The target is a bacterial cytochrome c, with this sequence: MKQLFRLTALLAILMAGTTSNAEEDARQLVEMPPMMQQHMMSNMRDHLAAINEILINMANGELDQAAEIAESRLGMSSLDRHGASHMAGFMPQGMRQAGTGMHKAASRFALKAEEGDALAAYASLVEVTTACVTCHTGYRIR

We start from this minibinder: DDSILDAFAAFEFGDEGLTDEEHEEKMAIYEEKIEEAFALYDEAWDSGDIERIKRAEKAFAILGVKALRFRASR

Here is the predicted structure of the unmutated complex.
């Protein structure tokens, strides 16, 4: 009786320790071939560079240029150059939805920025970066 | 489905001689077409058909550029 309770308590402590480690790895690992991983990481660096160029042009009051960069480098027009069609079989649905949501948001931002209202353009850009955050808090490729 | 993608790529309004009201009305149609294209792109991804995805990407790139240029013509 007493030794059985001690064994049960010890087992519960071990289980609690393992759950603590699992919480630090809450992001879902997405498995893909190494070449596809490299292409994905390269696309992520290009997305960051594109966001930076958009912000540079916004800060200079060049909303038409920011719009053109956004559509060509982040929007739906950028999908072919990023090899998006080759990813169809590797992404979980939530990751794909966040990724396509980012590209859609970037196309909407491009139209909004071309209207010439900087605050409205910044508000629309938030939709783009929110999609980035959604994916990066839920998924990892390594 | 392929004929729909070709229609999106061919879709275009001229921007000359428009009143502000006519321009705004046509821009709203472009925005509607873009949202329809977003739905078709999702369907292409769900199909897993790589060639359909590639055709959708090209068609929507053309539409996106046209819409942006039309907006800029105001």
């Amino acid at each position: 009786m007493k030794q059985l309770f001690r064994l049960t308590a010890l087992l519960a402590i071990l289980m609690a320790g393992t759950t603590s480690n699992a919480e630090e790895d809450a992001r879902q690992l997405v498995e893909m071939p190494p070449m596809m991983q490299q292409h994905m990481m390269s696309n992520m660096r290009d997305h960051l560079a594109a966001i930076n160029e958009i912000l540079i042009n916004m800060a200079n009051g060049e909303l038409d240029q920011a719009a053109e960069i956004a559509e060509s480098r982040l929007g739906m027009s950028s999908l072919d150059r990023h090899g998006a069609s080759h990813m169809a079989g590797f992404m979980p649905q939530g990751m794909r939805q966040a990724g396509t949501g980012m590209h859609k948001a970037a196309s909407r931002f491009a139209l909004k920025a071309e209207e010439g209202d900087a605050l409205a353009a910044y508000a629309s850009l938030v939709e783009v970066t929110t999609a980035c955050v959604t994916c990066h808090t839920g998924y990892r490729i390594r | 489905d392929d004929s729909i993608l070709d229609a999106f790529a061919a879709f275009e309004f001229g921007d000359e001689g428009l009143t502000d009201e006519e321009h705004e009305e046509k821009m709203a149609i472009y925005e509607e077409k873009i949202e329809e294209a977003f739905a078709l792109y999702d369907e292409a991804w769900d199909s897993g058909d790589i060639e359909r995805i590639k055709r959708a990407e090209k068609a929507f790139a053309i539409l996106g550029v046209k819409a942006l240029r039309f907006r800029a013509s105001r």

Every structure and binding outcome here is predicted by computation, and none is measured.

Our first design changes the binder's V to R at position 65, and computed binding goes up. The valine only grazes the target's S77, and the arginine finds no lasting partner, so its own contacts don't explain the gain. Elsewhere, binder F60 meets target S107, while binder A61 loses a backbone hydrogen bond to S77. This becomes our baseline, the best design so far, on which we make the next change.

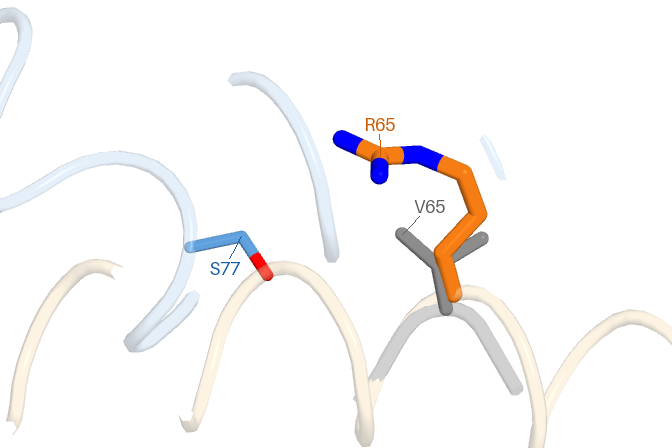
V to R at position 65 is shown near target S77, with the old side chain gray, the new one orange and the target's residues blue. In every panel, a dashed line is a polar contact in that particular model; only those that persist from model to model count as bonds in the text.

Next comes F to A at position 60, which is predicted to strengthen binding. The phenylalanine lies against the target's M76 and S107, and the alanine keeps only M76. Binder F38 also loses S107, but binder R71 gains a hydrogen bond to the backbone of target L111. Perhaps removing the ring lets the helix settle more comfortably. We carry A60 forward.

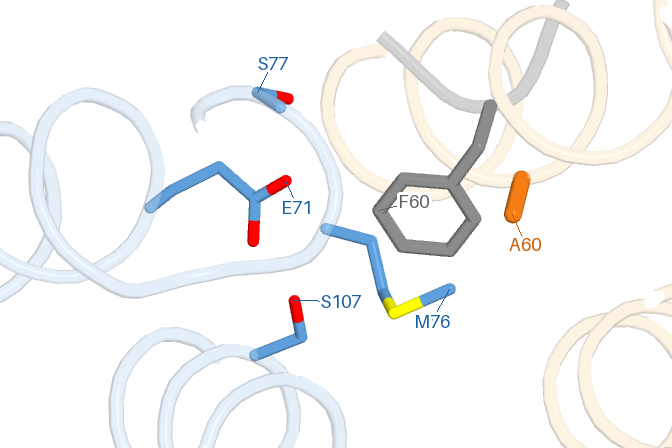
F to A at position 60 appears with target E71, M76, S77 and S107.

With D to K at position 42, the modelled interaction gets weaker. The aspartate, on the binder's second helix, forms a salt bridge with target K104. Lysine puts a like charge in its place and merely brushes target T100. Binder E35 picks up K104, but apparently that does not compensate, and we keep D42.

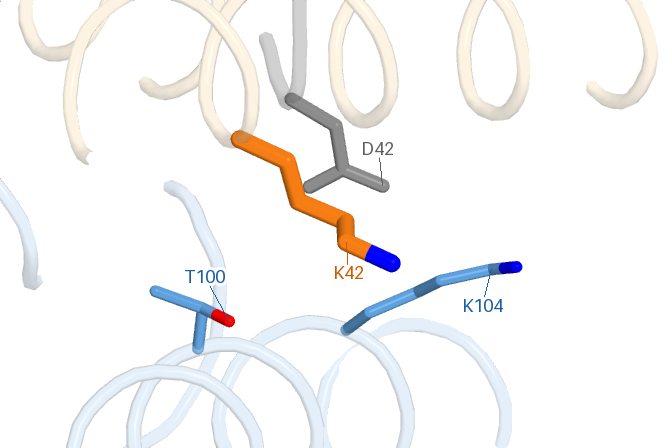
D to K at position 42 is drawn beside target T100 and K104.

Changing A to L at position 61 gives a poorer predicted binder. Both side chains rest against target S77, but with leucine, binder R71 loses its hydrogen bond to target L111. The extra bulk may nudge the binder's third helix out of place. Alanine stays.

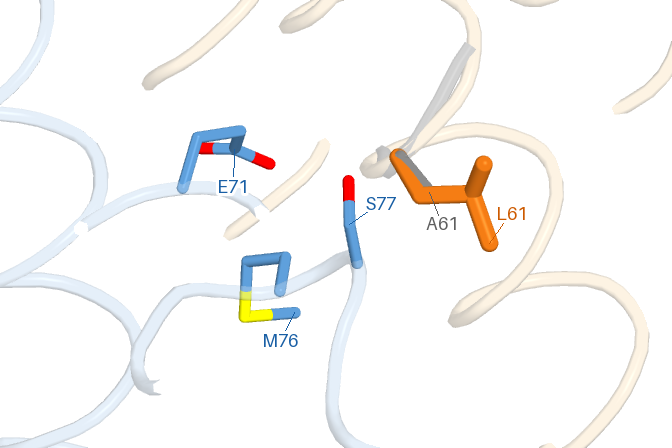
A to L at position 61 is shown with target E71, M76 and S77.

R to P at position 65 leaves computed binding about where it was. In the current baseline, the arginine donates a hydrogen bond to target S77, whereas proline just skims S77 and E71. That bond seems dispensable, and even a residue that often disturbs helices is tolerated here. The baseline holds.

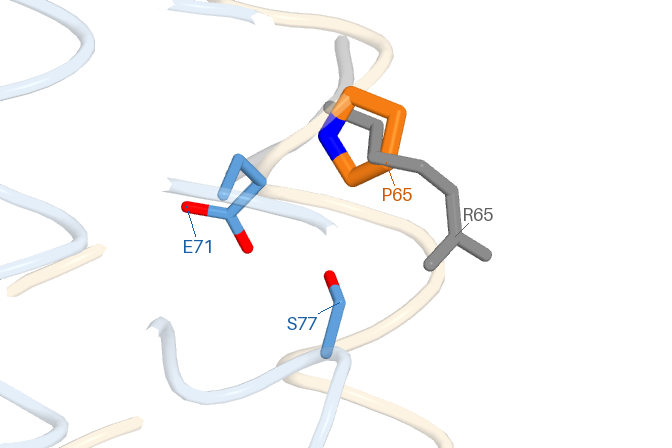
R to P at position 65 appears beside target E71 and S77.

Now take D to L at position 42, which is predicted to weaken binding. Leucine leans on target T100 but cannot form the salt bridge to target K104, which again pairs with binder E35. Since a neutral and a positive replacement both fall short, losing the negative charge is the likely common cause. We retain the aspartate.

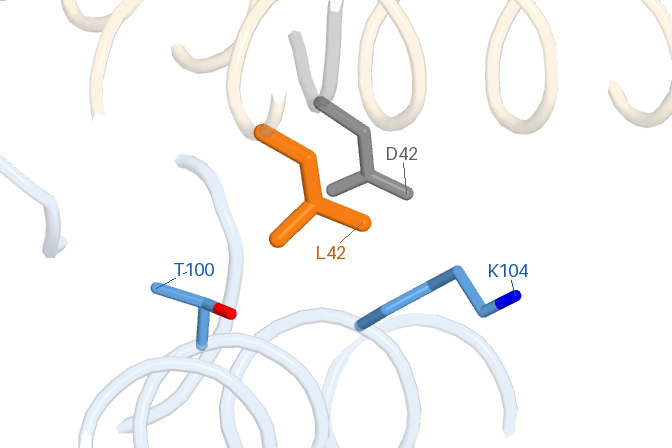
D to L at position 42 is shown with target T100 and K104.

For A to N at position 61, computed binding goes down sharply. Asparagine keeps the contact with target S77 and even adds a hydrogen bond to it, while the bond from binder R71 to target L111 disappears, as it does with leucine. This suggests a tight spot, where burying a polar amide may cost more than one hydrogen bond repays. We stay with alanine.

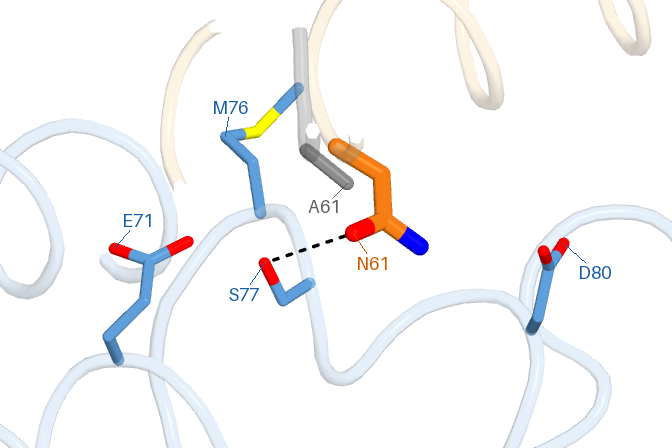
A to N at position 61 is drawn among target E71, M76, S77 and D80.

R to K at position 65 makes little difference to predicted binding. Lysine preserves the positive charge but gives up the hydrogen bond to target S77, making only glancing contact there and at E71. The baseline keeps its arginine.

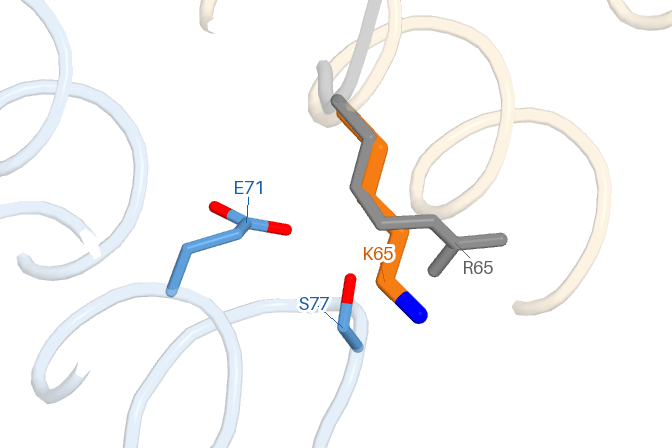
R to K at position 65 appears with target E71 and S77.

The design with G to I at position 64 is expected to be a stronger binder. Glycine makes no consistent contact, while isoleucine reaches from the third helix to the target's E71, M76 and S107. It plausibly fills an empty space, and replacing glycine may also steady the helix. Farther off, binder W45 adds contacts with target A84 and M91. This is our new baseline.

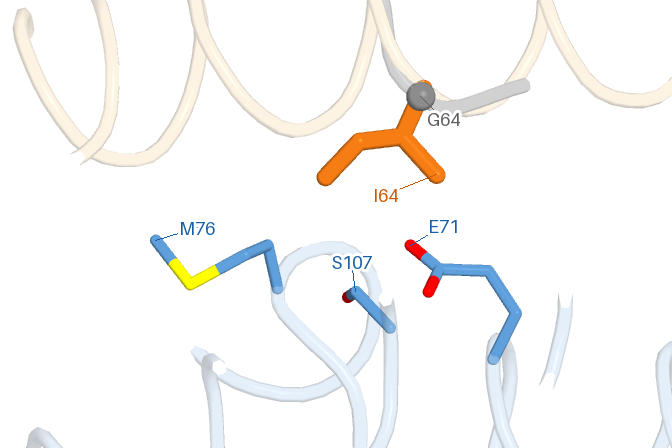
G to I at position 64 is shown with target E71, M76 and S107.

When we change E to D at position 35, the modelled interaction holds steady. Both acids form a salt bridge with target R108, so the shorter side chain appears to reach well enough. With nothing gained, E35 remains.

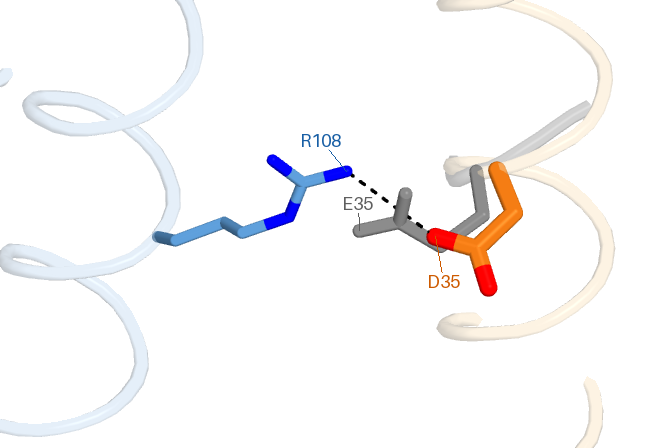
E to D at position 35 is drawn next to target R108.

I to V at position 64 yields a comparable predicted binder. Valine still meets target E71 and S107, though it lets go of M76. A smaller branched hydrophobic residue seems to fill the space adequately. We continue with isoleucine.

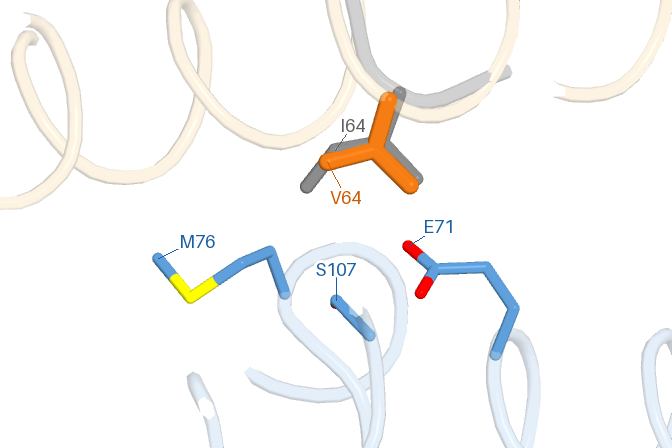
I to V at position 64 appears alongside target E71, M76 and S107.

After E to Y at position 57, computed binding is essentially level. Tyrosine preserves the glutamate's contact with target L79, and also lies against target D80 and hydrogen-bonds to it. The added contacts bring no clear benefit, so the baseline stands.

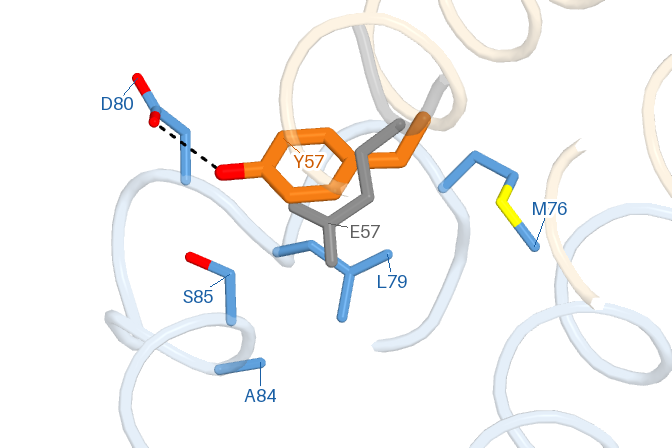
E to Y at position 57 is shown with target M76, L79, D80, A84 and S85.

Y to G at position 41 is predicted to leave binding much the same. The tyrosine spans target M76, L79, T100 and K104, and glycine holds none of them. Binder E57 does pick up M76, but the contacts don't really explain why so large a loss is tolerated. We keep Y41.

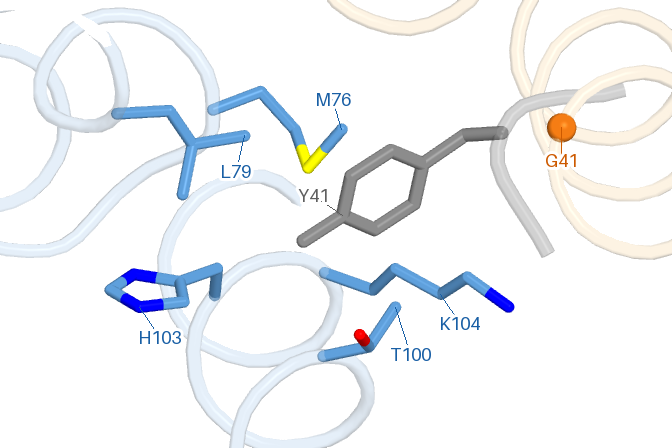
Y to G at position 41 is drawn with target M76, L79, T100, H103 and K104.

With L to P at position 68, we expect a weaker binder. Leucine nestles against target E71, A110 and L111, while proline has no stable contact. Binder I64 also slips off target M76. The lost hydrophobic contact and a distorted third helix could both contribute, and leucine stays.

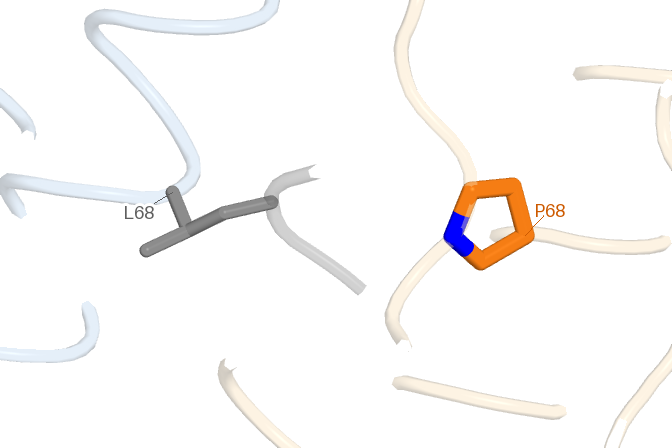
L to P at position 68 is shown with the old binder laid onto the new pose and no target residue near enough to draw.

W to A at position 45 hardly moves computed binding. Tryptophan covers the target's A84, S85, A88, M91, R96 and T100, whereas alanine scarcely reaches R96. New contacts elsewhere, such as binder K54 against target S85, might compensate. A broad footprint in a model need not mean an essential residue. The baseline is unchanged.

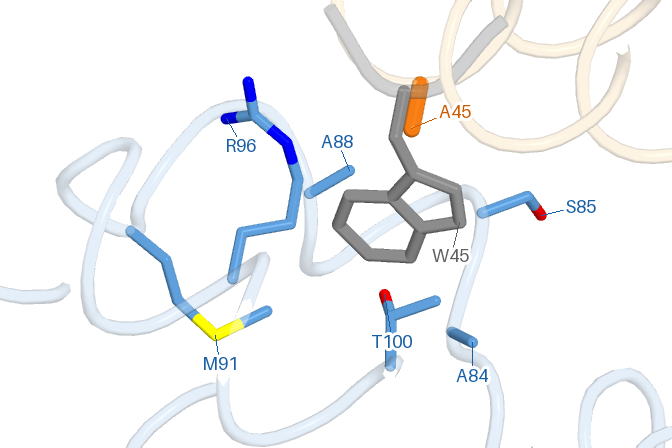
W to A at position 45 appears with target A84, S85, A88, M91, R96 and T100.

Change I to Y at position 64, and the modelled interaction gets much weaker. Tyrosine keeps target E71 and S107 but trades M76 for L111, and binder A61 loses M76 too. Valine also gives up M76 without penalty, so the likelier problem is a ring too large for the space. We hold on to isoleucine.

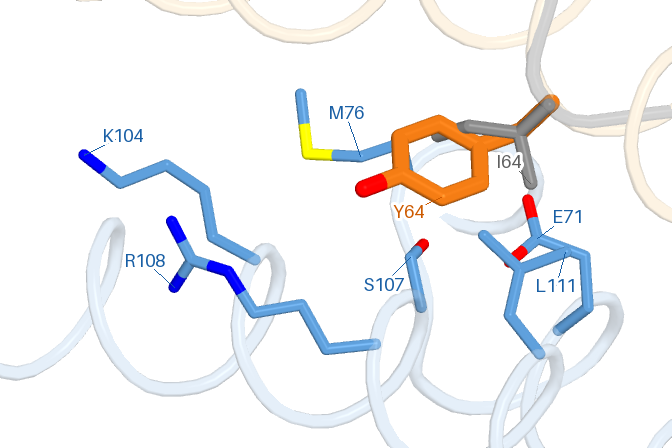
I to Y at position 64 is drawn among target residues including E71, M76, S107 and L111.

L to M at position 68 is expected to bind about as well as the baseline. Methionine maintains the contacts with target E71, A110 and L111 and adds A67. Another helix-friendly hydrophobic side chain apparently does the same job, and we leave leucine in place.

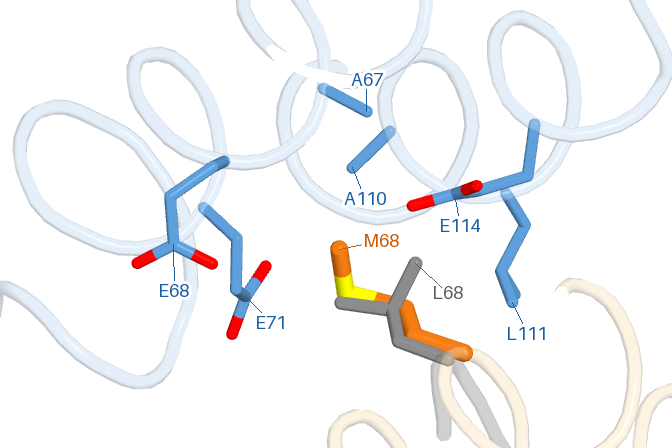
L to M at position 68 is shown with target residues including A67, E71, A110 and L111.

R to V at position 65 restores the starting residue, and predicted binding is about the same. In this baseline, arginine forms a salt bridge with target E68 and rests on E71, while valine only brushes S77. So arginine's early advantage seems to depend on the surrounding sequence. R65 stays.

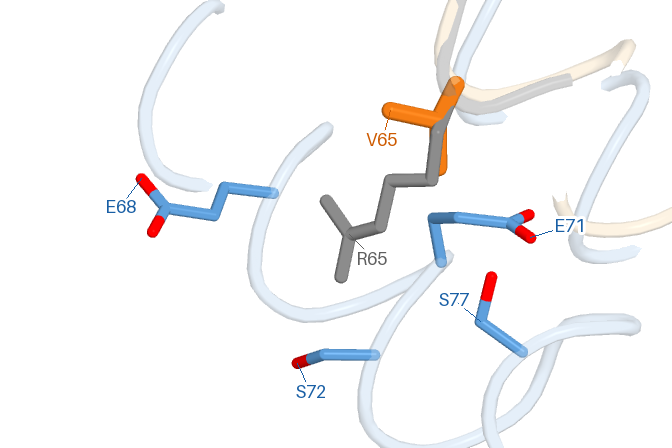
R to V at position 65 appears with target E68, E71, S72 and S77.

The best design overall combines V to R at position 65, F to A at position 60 and G to I at position 64. It is a far better predicted binder than the start, and its interface is modelled with confidence. Here is its sequence: DDSILDAFAAFEFGDEGLTDEEHEEKMAIYEEKIEEAFALYDEAWDSGDIERIKRAEKAAAILIRKALRFRASR

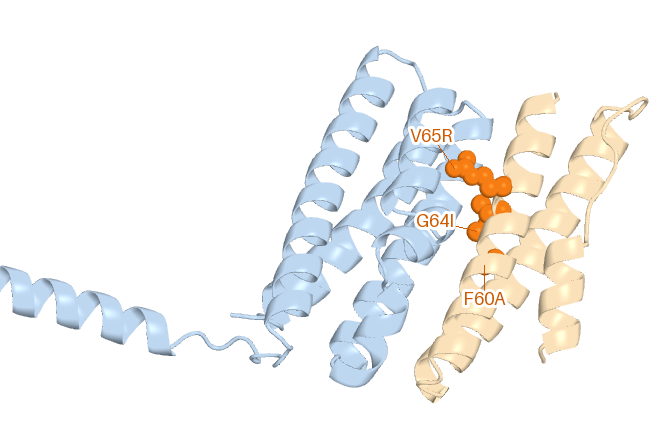
The whole final complex shows the target in pale blue and the binder in pale orange, with side chains that differ from the start as orange spheres.

So what does this target want? Along the binder's third helix, the predictions favor small alanines at 60 and 61, facing target M76 and S77. They favor isoleucine or valine at 64, against target E71 and S107, and leucine or methionine at 68, against target A110 and L111. On the second helix, they favor aspartate at 42 opposite target K104, and accept either acid at 35 opposite target R108.

Binder positions 57 and 65 look permissive, and the aromatics at 41 and 45 can each be removed singly at little predicted cost. What the predictions advise against is losing the acid at 42, placing a bulky ring at 60 or 64, enlarging 61, leaving glycine at 64, or putting proline at 68.